Nanobody substitutions against PilT

Target, the bacterial twitching motility protein PilT: MNIIDSSGWLEYFADGPHAPFFADAITKSNPDDIIVPTIIIYEVFKKILDEKNEDIALQVIAQLKRFHVVPFDEDIALAAAKISESYKIPMADSIIYATAKKYDAWIWTKDDDFKNLPKVKYCDTK

Starting nanobody, numbered sequentially along the chain: QVQLQQSGGGLVQAGGSLRLSCAASGRTENILRTGWFRQAPGKEREFVGGINLIFGGTTYADSVRGRFTISRDDAKATVYLQMNSLKPEDTAVYYCATWSFPGRVGSASSYSIWGQGTQVTVSS

Folding the sequences together gives this model.
Amino acid sequence: MNIIDSSGWLEYFADGPHAPFFADAITKSNPDDIIVPTIIIYEVFKKILDEKNEDIALQVIAQLKRFHVVPFDEDIALAAAKISESYKIPMADSIIYATAKKYDAWIWTKDDDFKNLPKVKYCDTK
Amino acid sequence: QVQLQQSGGGLVQAGGSLRLSCAASGRTENILRTGWFRQAPGKEREFVGGINLIFGGTTYADSVRGRFTISRDDAKATVYLQMNSLKPEDTAVYYCATWSFPGRVGSASSYSIWGQGTQVTVSS
Repeated sequence: MNIIDSSGWLEYFADGPHAPFFADAITKSNPDDIIVPTIIIYEVFKKILDEKNEDIALQVIAQLKRFHVVPFDEDIALAAAKISESYKIPMADSIIYATAKKYDAWIWTKDDDFKNLPKVKYCDTK
Repeated sequence: QVQLQQSGGGLVQAGGSLRLSCAASGRTENILRTGWFRQAPGKEREFVGGINLIFGGTTYADSVRGRFTISRDDAKATVYLQMNSLKPEDTAVYYCATWSFPGRVGSASSYSIWGQGTQVTVSS
């Protein structure tokens, strides 16, 4: 199972230099094996809303909803709080990591905040 | 659904120019990318270039980079392929297609809706 973080989704949709790295995770997985935490929907929607407009943002979110969307529920909230306290990482990152642990998923990212955590596929942007 | 209607093409001498058009109709608001492919007799269909209709930007195969340009007219839901400095090797049937999420920009298998094709013939 795979979680692509918001930086990975934005790279893929925008045809950025590292889009092929994320395309490997996205195209080689069954749709049900791609986990989309709702915090990532928030981050992707907000970024596109800020840089483009709501119509474009909604089009991209519609594509993400083809996968296994996972809400931020009480179970994940309690796990994320413990993770944030233990690892001293931001709230959004702790929610993503807690979701990854619940589904035994790999995190695909170019974000340094995840770089040294277990079960991370890190894209070296250098 | 989306339909693609191609126009343009024909016979031109080497060094000449042509512009191909790919007009989309139907539910065009969901088209993320349009790609151009070509197929010469006895060869596999190959990627020529593509355009990202949501975020902008174009991608080109090495064989056409600097000679071909992809542009768009959003009001007409039309994508263009401007072909300059044409060579006999560019002779092929050219197809436009819509990219299907999830997929890869340069892979023909990632495209689901195809135009009918247009012949481009470049004489020496």

The structures and effects on binding described here are a prediction model's presumably sensible estimates, and none was measured.

Round 1. S100T/F101G, in the nanobody's CDR3, was predicted to diminish binding relative to the starting design. F101 had rested against target W9, Y12, F13, Q63, R66 and F67, whereas glycine only grazed Y12. T100 took over the backbone hydrogen bond to target R66, which apparently could not compensate for removing a ring from this aromatic patch.

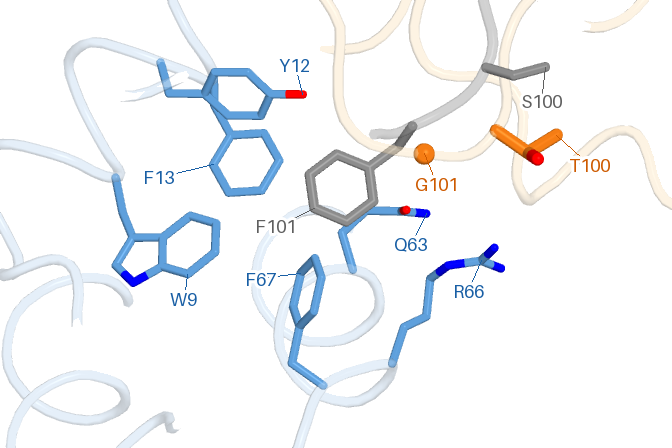
S100T/F101G beside target W9, Y12, F13, Q63, R66 and F67, with old side chains gray, new ones orange and target residues blue. In every panel, a dashed line is a polar contact in that particular model; the text counts only contacts that most of the models share.

Round 2. S100T/V105Q ranked lower than the starting design. Neither serine nor threonine at CDR3 position 100 held a lasting contact, and Q105 brushed target D15 much as valine had. The contacts did not explain the decline.

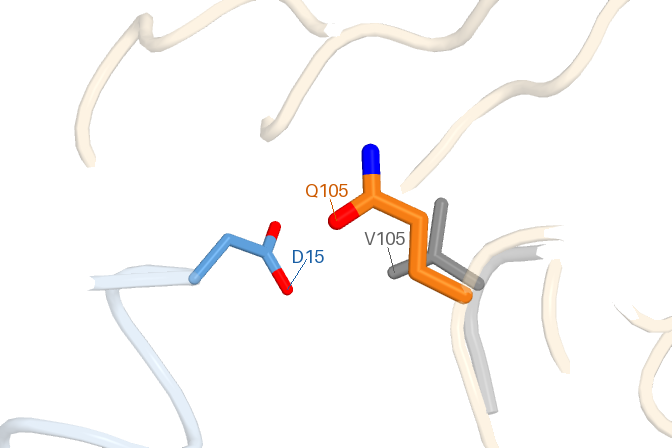
V105Q near target D15.

Round 3. E29H/W99M was expected to enhance affinity and became the best design so far. In CDR1, histidine gave up glutamate's marginal contact with target Q59, while in CDR3, methionine touched target Y12 more lightly than tryptophan had. Binder R33 gained a hydrogen bond to Y12, S100 a backbone bond to target R66, and F55 a contact with target I56, although R33 and F101 each lost some earlier contact. The slimmer residue at 99 may have let the loops resettle, but neither substitution was tested alone.

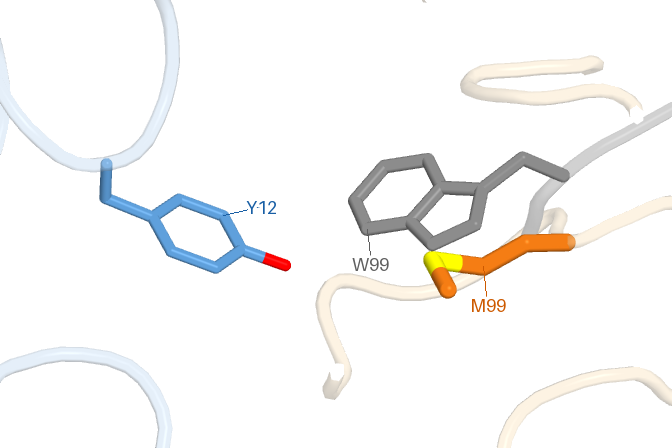
W99M near target Y12.

Round 4. Added to this new design, L32W/S110H was predicted to diminish binding. W32 extended CDR1's contact from target F13 to V60 and Q63, and H110 reached target T27, which serine had not. However, binder F55 came away from target I48 and K52, and R33 lost a hydrogen bond to target Y12. The added bulk may have displaced more useful interactions.

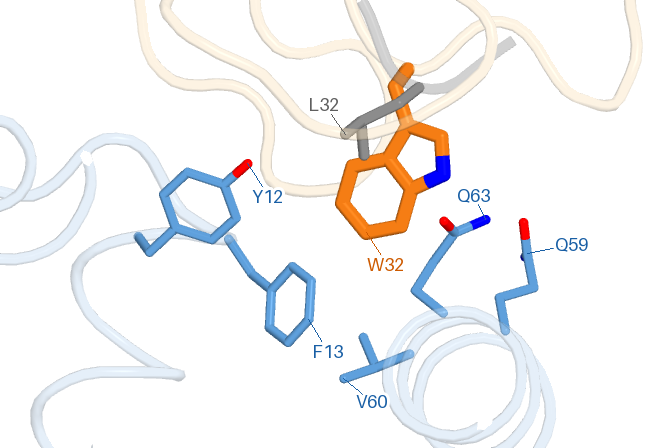
L32W among target F13, V60 and Q63.

Round 5. S100T/F101G, now on the round 3 design, ranked far lower. Threonine preserved the backbone bond to target R66, but glycine could not replace the ring's packing against target P31, R66 and F67. Neighbouring P102 also lost its hold on target Y12. As in round 1, the missing phenylalanine was the likelier cause.

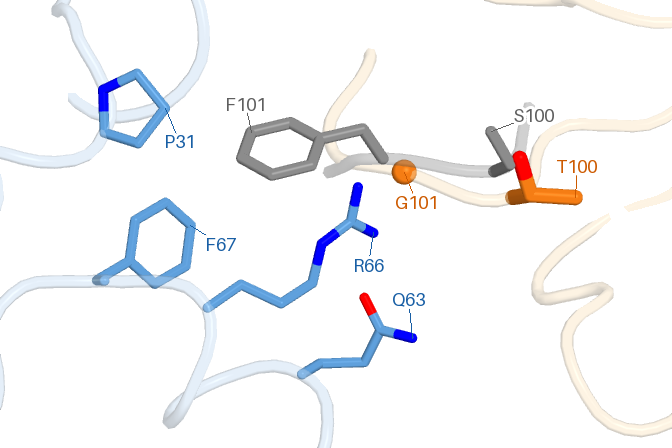
S100T/F101G with target P31, Q63, R66 and F67.

Round 6. Reduced affinity was expected for P102L/R104Y in CDR3. Proline had nestled against target Y12, I26 and F67, while leucine lay against F13 and Q63. Y104 met target P20 and A23 and made a backbone bond to Y12, but arginine's salt bridge to target D24 was gone. Binder S100 also lost its bond to target R66, suggesting that the loop had shifted unfavorably.

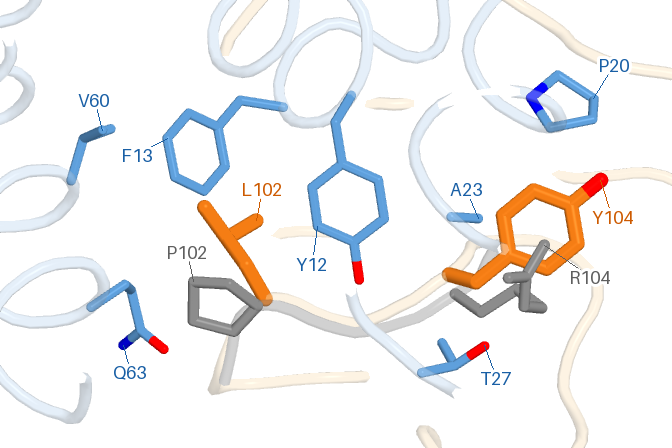
P102L/R104Y near target Y12, F13, P20, A23 and Q63, with the earlier binder superimposed on the new pose.

Round 7. L32Q/F101G was predicted to diminish binding sharply. Q32 exchanged leucine's contact with target F13 for packing and a hydrogen bond at Q63, while G101 only skimmed target Y12 and R66. Every variant carrying F101G had fallen behind, here without S100T, which strengthened the inference that the ring mattered.

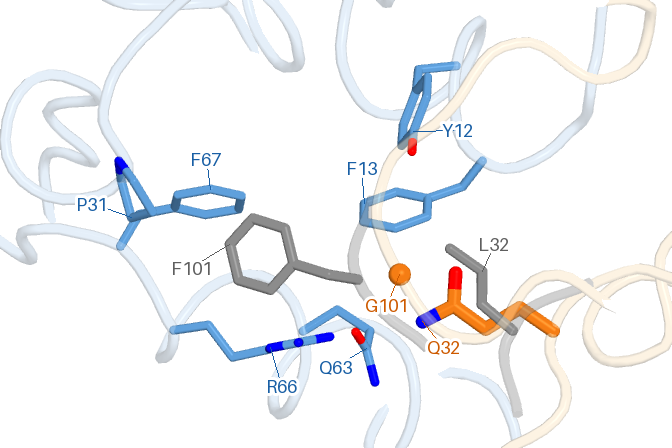
L32Q/F101G beside target Y12, F13, P31, Q63, R66 and F67.

Round 8. N52P/G103D ranked far lower, and the nanobody could not be placed reliably on the target. In CDR2, N52 had hydrogen-bonded to target D15 and the F13 backbone, while the backbone of G103 in CDR3 had bonded to target Y12. Proline lacks asparagine's hydrogen-bond donors, and aspartate adds bulk and charge where the loop approached closely, so either could have been responsible.

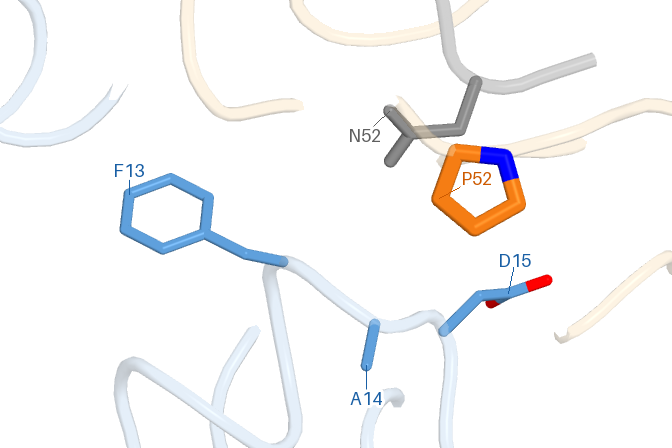
N52P beside target F13, A14 and D15.

Round 9. R33A/P102L was expected to reduce affinity greatly and left the binding mode uncertain. In CDR1, R33 had formed a salt bridge with target D15 and hydrogen bonds with Y12, which alanine's methyl group cannot supply. Losing these along with proline's fit against target Y12, I26 and F67 plausibly unsettled both loops.

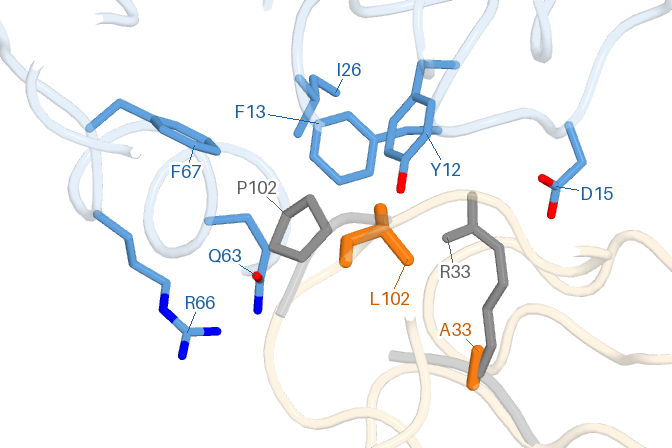
R33A/P102L near target Y12, D15, I26 and F67, with the variant superimposed on the earlier pose.

Round 10. N52F/R104Q left predicted binding about unchanged and was not kept. F52 leaned on target F13 in place of asparagine's hydrogen bonds, and binder R33 lost its bonds to target Y12. Q104 replaced the salt bridge with hydrogen bonds to target D24 and the P20 backbone, also contacting P20 and A23. Gains and losses may have cancelled, and neither original residue appeared indispensable.

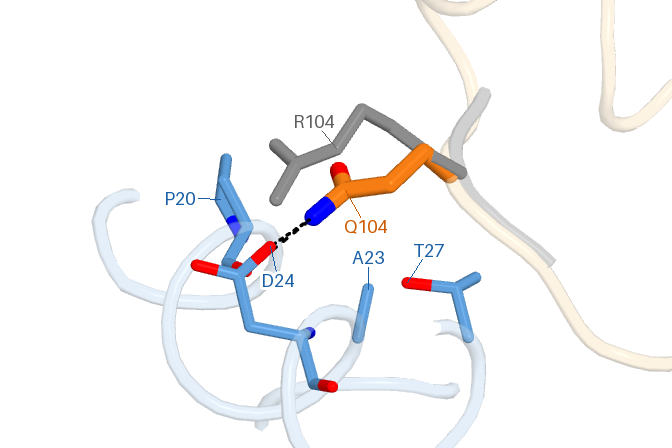
R104Q with target P20, A23, D24 and T27.

Round 11. A steep loss of binding was predicted for R33L/V105N, and no dependable complex emerged. V105 had been only at the edge of target D15, so the more probable cause was replacing R33 with a leucine unable to pair with that carboxylate or hydrogen-bond to target Y12.

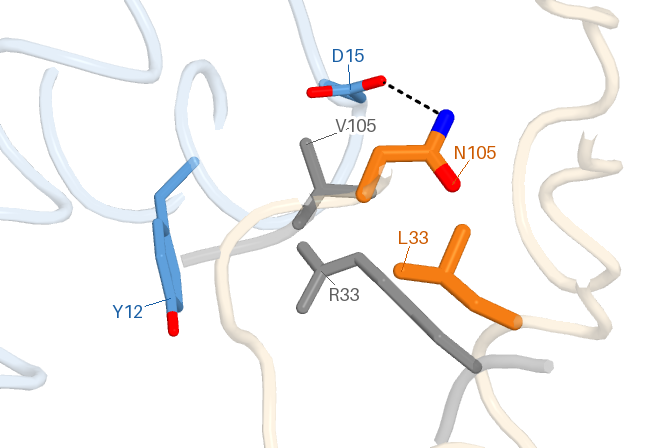
R33L/V105N near target Y12 and D15.

Round 12. R33S/G103L ranked far below the best design so far, with its placement unresolved. Serine is uncharged and probably too short to reproduce arginine's links to target Y12 and D15. Leucine may also have crowded the spot where the G103 backbone had bonded to Y12. The two effects could not be separated.

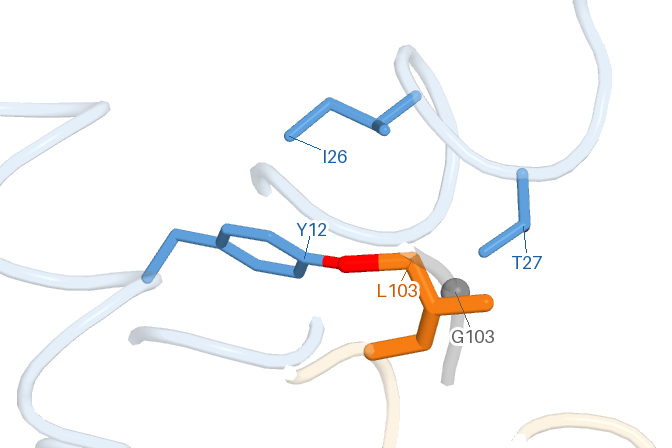
G103L among target Y12, I26 and T27.

Round 13. N30S/L32I, in CDR1, was predicted to boost binding and was carried forward. Position 30 made no persistent contact before or after, while I32 lay against target Q63 instead of F13. Unlike the variant with tryptophan at 32, this one cost no contacts elsewhere. A compact branched side chain may have fitted better, though S30 could have helped indirectly.

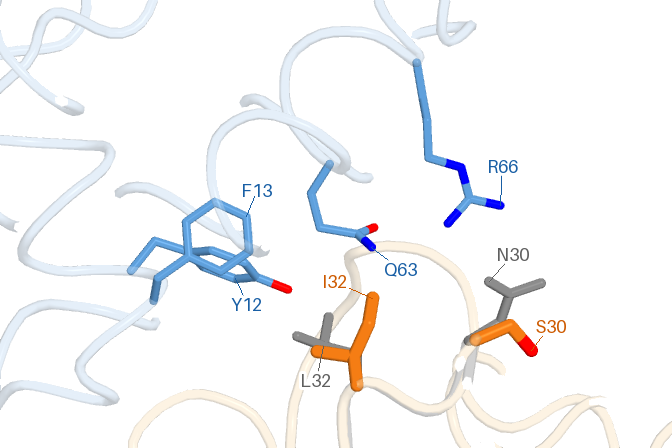
N30S/L32I with target Y12, F13, Q63 and R66.

Round 14. On the round 13 design, F55G/V105Q was expected to reduce affinity severely and gave no trustworthy binding geometry. F55 in CDR2 had occupied a largely nonpolar patch formed by target F13, A14, I48, K52, I56 and V60. Glycine would leave that surface uncovered, which probably mattered more than altering the faint contact between V105 and target D15.

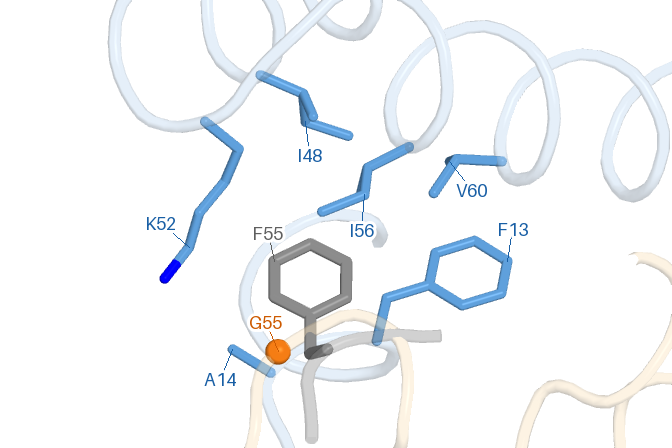
F55G beside target F13, A14, I48, K52, I56 and V60.

Round 15. F101Y/P102I ranked far lower. Tyrosine stayed against target R66 but lost P31 and F67. Isoleucine kept proline's partners, target Y12, F13, I26 and F67, and added W9 and Q63, while binder F55 lost target V60. Broader contact at 102 thus did not rescue the pair, perhaps because proline's rigidity had helped seat the neighbouring ring, or because the added hydroxyl fitted poorly.

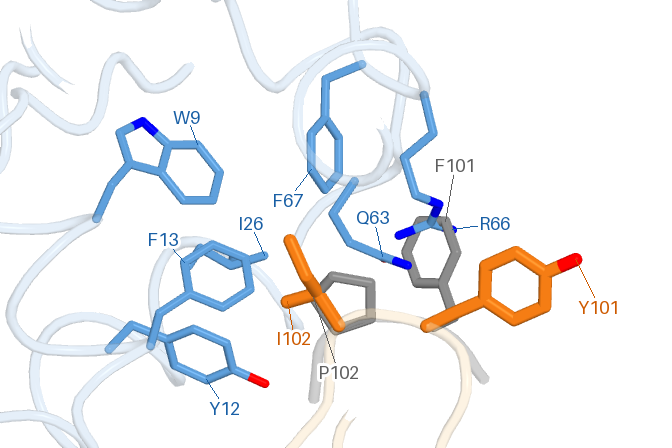
F101Y/P102I among target W9, Y12, F13, I26, Q63, R66 and F67.

Round 16. H29G/V105Q ranked about level with the best design so far and was not adopted. Position 29 had no stable partner with either residue, and glutamine, like valine, only grazed target D15. This tolerance pointed to F55G as the main source of the loss in round 14.

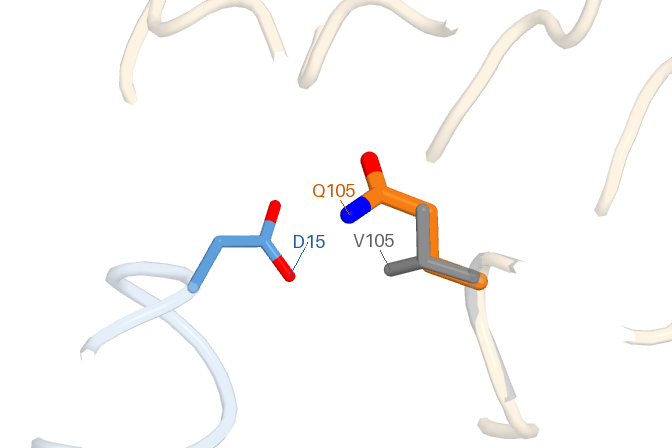
V105Q next to target D15.

Round 17. Enhanced affinity was expected for F55W/S100D, which became the best design so far. W55 retained target F13, A14, I48 and K52 but gave up I56 and V60, and binder P102 lost target I26. D100 kept the backbone bond to target R66. The contacts alone did not explain the gain. The larger ring may have covered its patch more snugly, or aspartate may have complemented the positive charge of R66, although no salt bridge appeared.

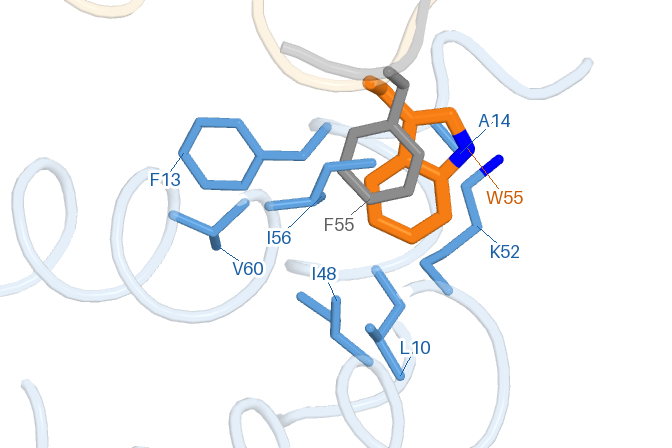
F55W with target F13, A14, I48, K52, I56 and V60.

Round 18. Applied to that design, I54K/G103N was predicted to diminish binding greatly, and the complex could not be modelled with confidence. I54 in CDR2 had rested on target Q59, where lysine introduced a charge. Asparagine added a side chain where the G103 backbone had bonded to target Y12. Every replacement of this glycine had coincided with an unresolved complex, though always alongside another substitution.

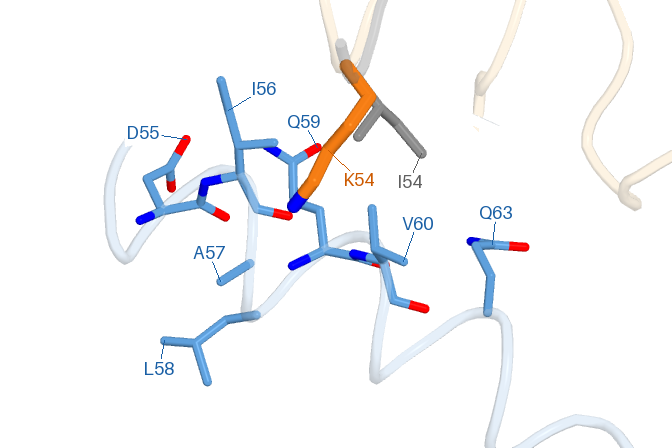
I54K near target I56, Q59, V60 and Q63, with the variant superimposed on the earlier pose.

The overall best was the round 17 design, E29H/N30S/L32I/F55W/W99M/S100D, which ranked far higher than the start and had a confidently predicted interface.

Final sequence: QVQLQQSGGGLVQAGGSLRLSCAASGRTHSIIRTGWFRQAPGKEREFVGGINLIWGGTTYADSVRGRFTISRDDAKATVYLQMNSLKPEDTAVYYCATMDFPGRVGSASSYSIWGQGTQVTVSS

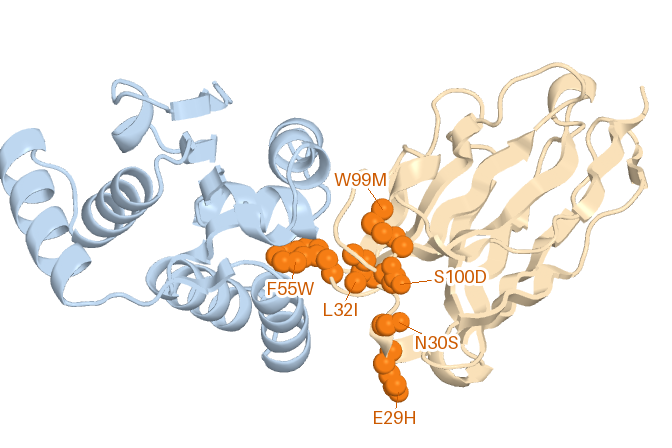
The final complex, with the target pale blue, the binder pale orange and side chains that differ from the start as orange spheres.

The predictions favored a binder with aromatic anchors in both CDR2 and CDR3. These were a large ring at 55 against target F13, A14, I48 and K52, and phenylalanine at 101 against target P31, R66 and F67. They also favored keeping P102 and G103, which brought CDR3 against target Y12, and arginine at 33 to engage target Y12 and D15. Medium-sized nonpolar residues at 32 and 54 suited target Q63 and Q59, while methionine at 99 and aspartate at 100 each belonged to a higher-ranked pair.

Binder N52 and R104 supplied polar links to target D15 and D24 but could be exchanged together for residues making other contacts, and positions 29 and 105 were peripheral. With the caveat that all substitutions came in pairs, the predictions argued against stripping either aromatic anchor, replacing R33 or P102, adding a side chain at 103, or gaining bulky new contacts at the expense of established ones.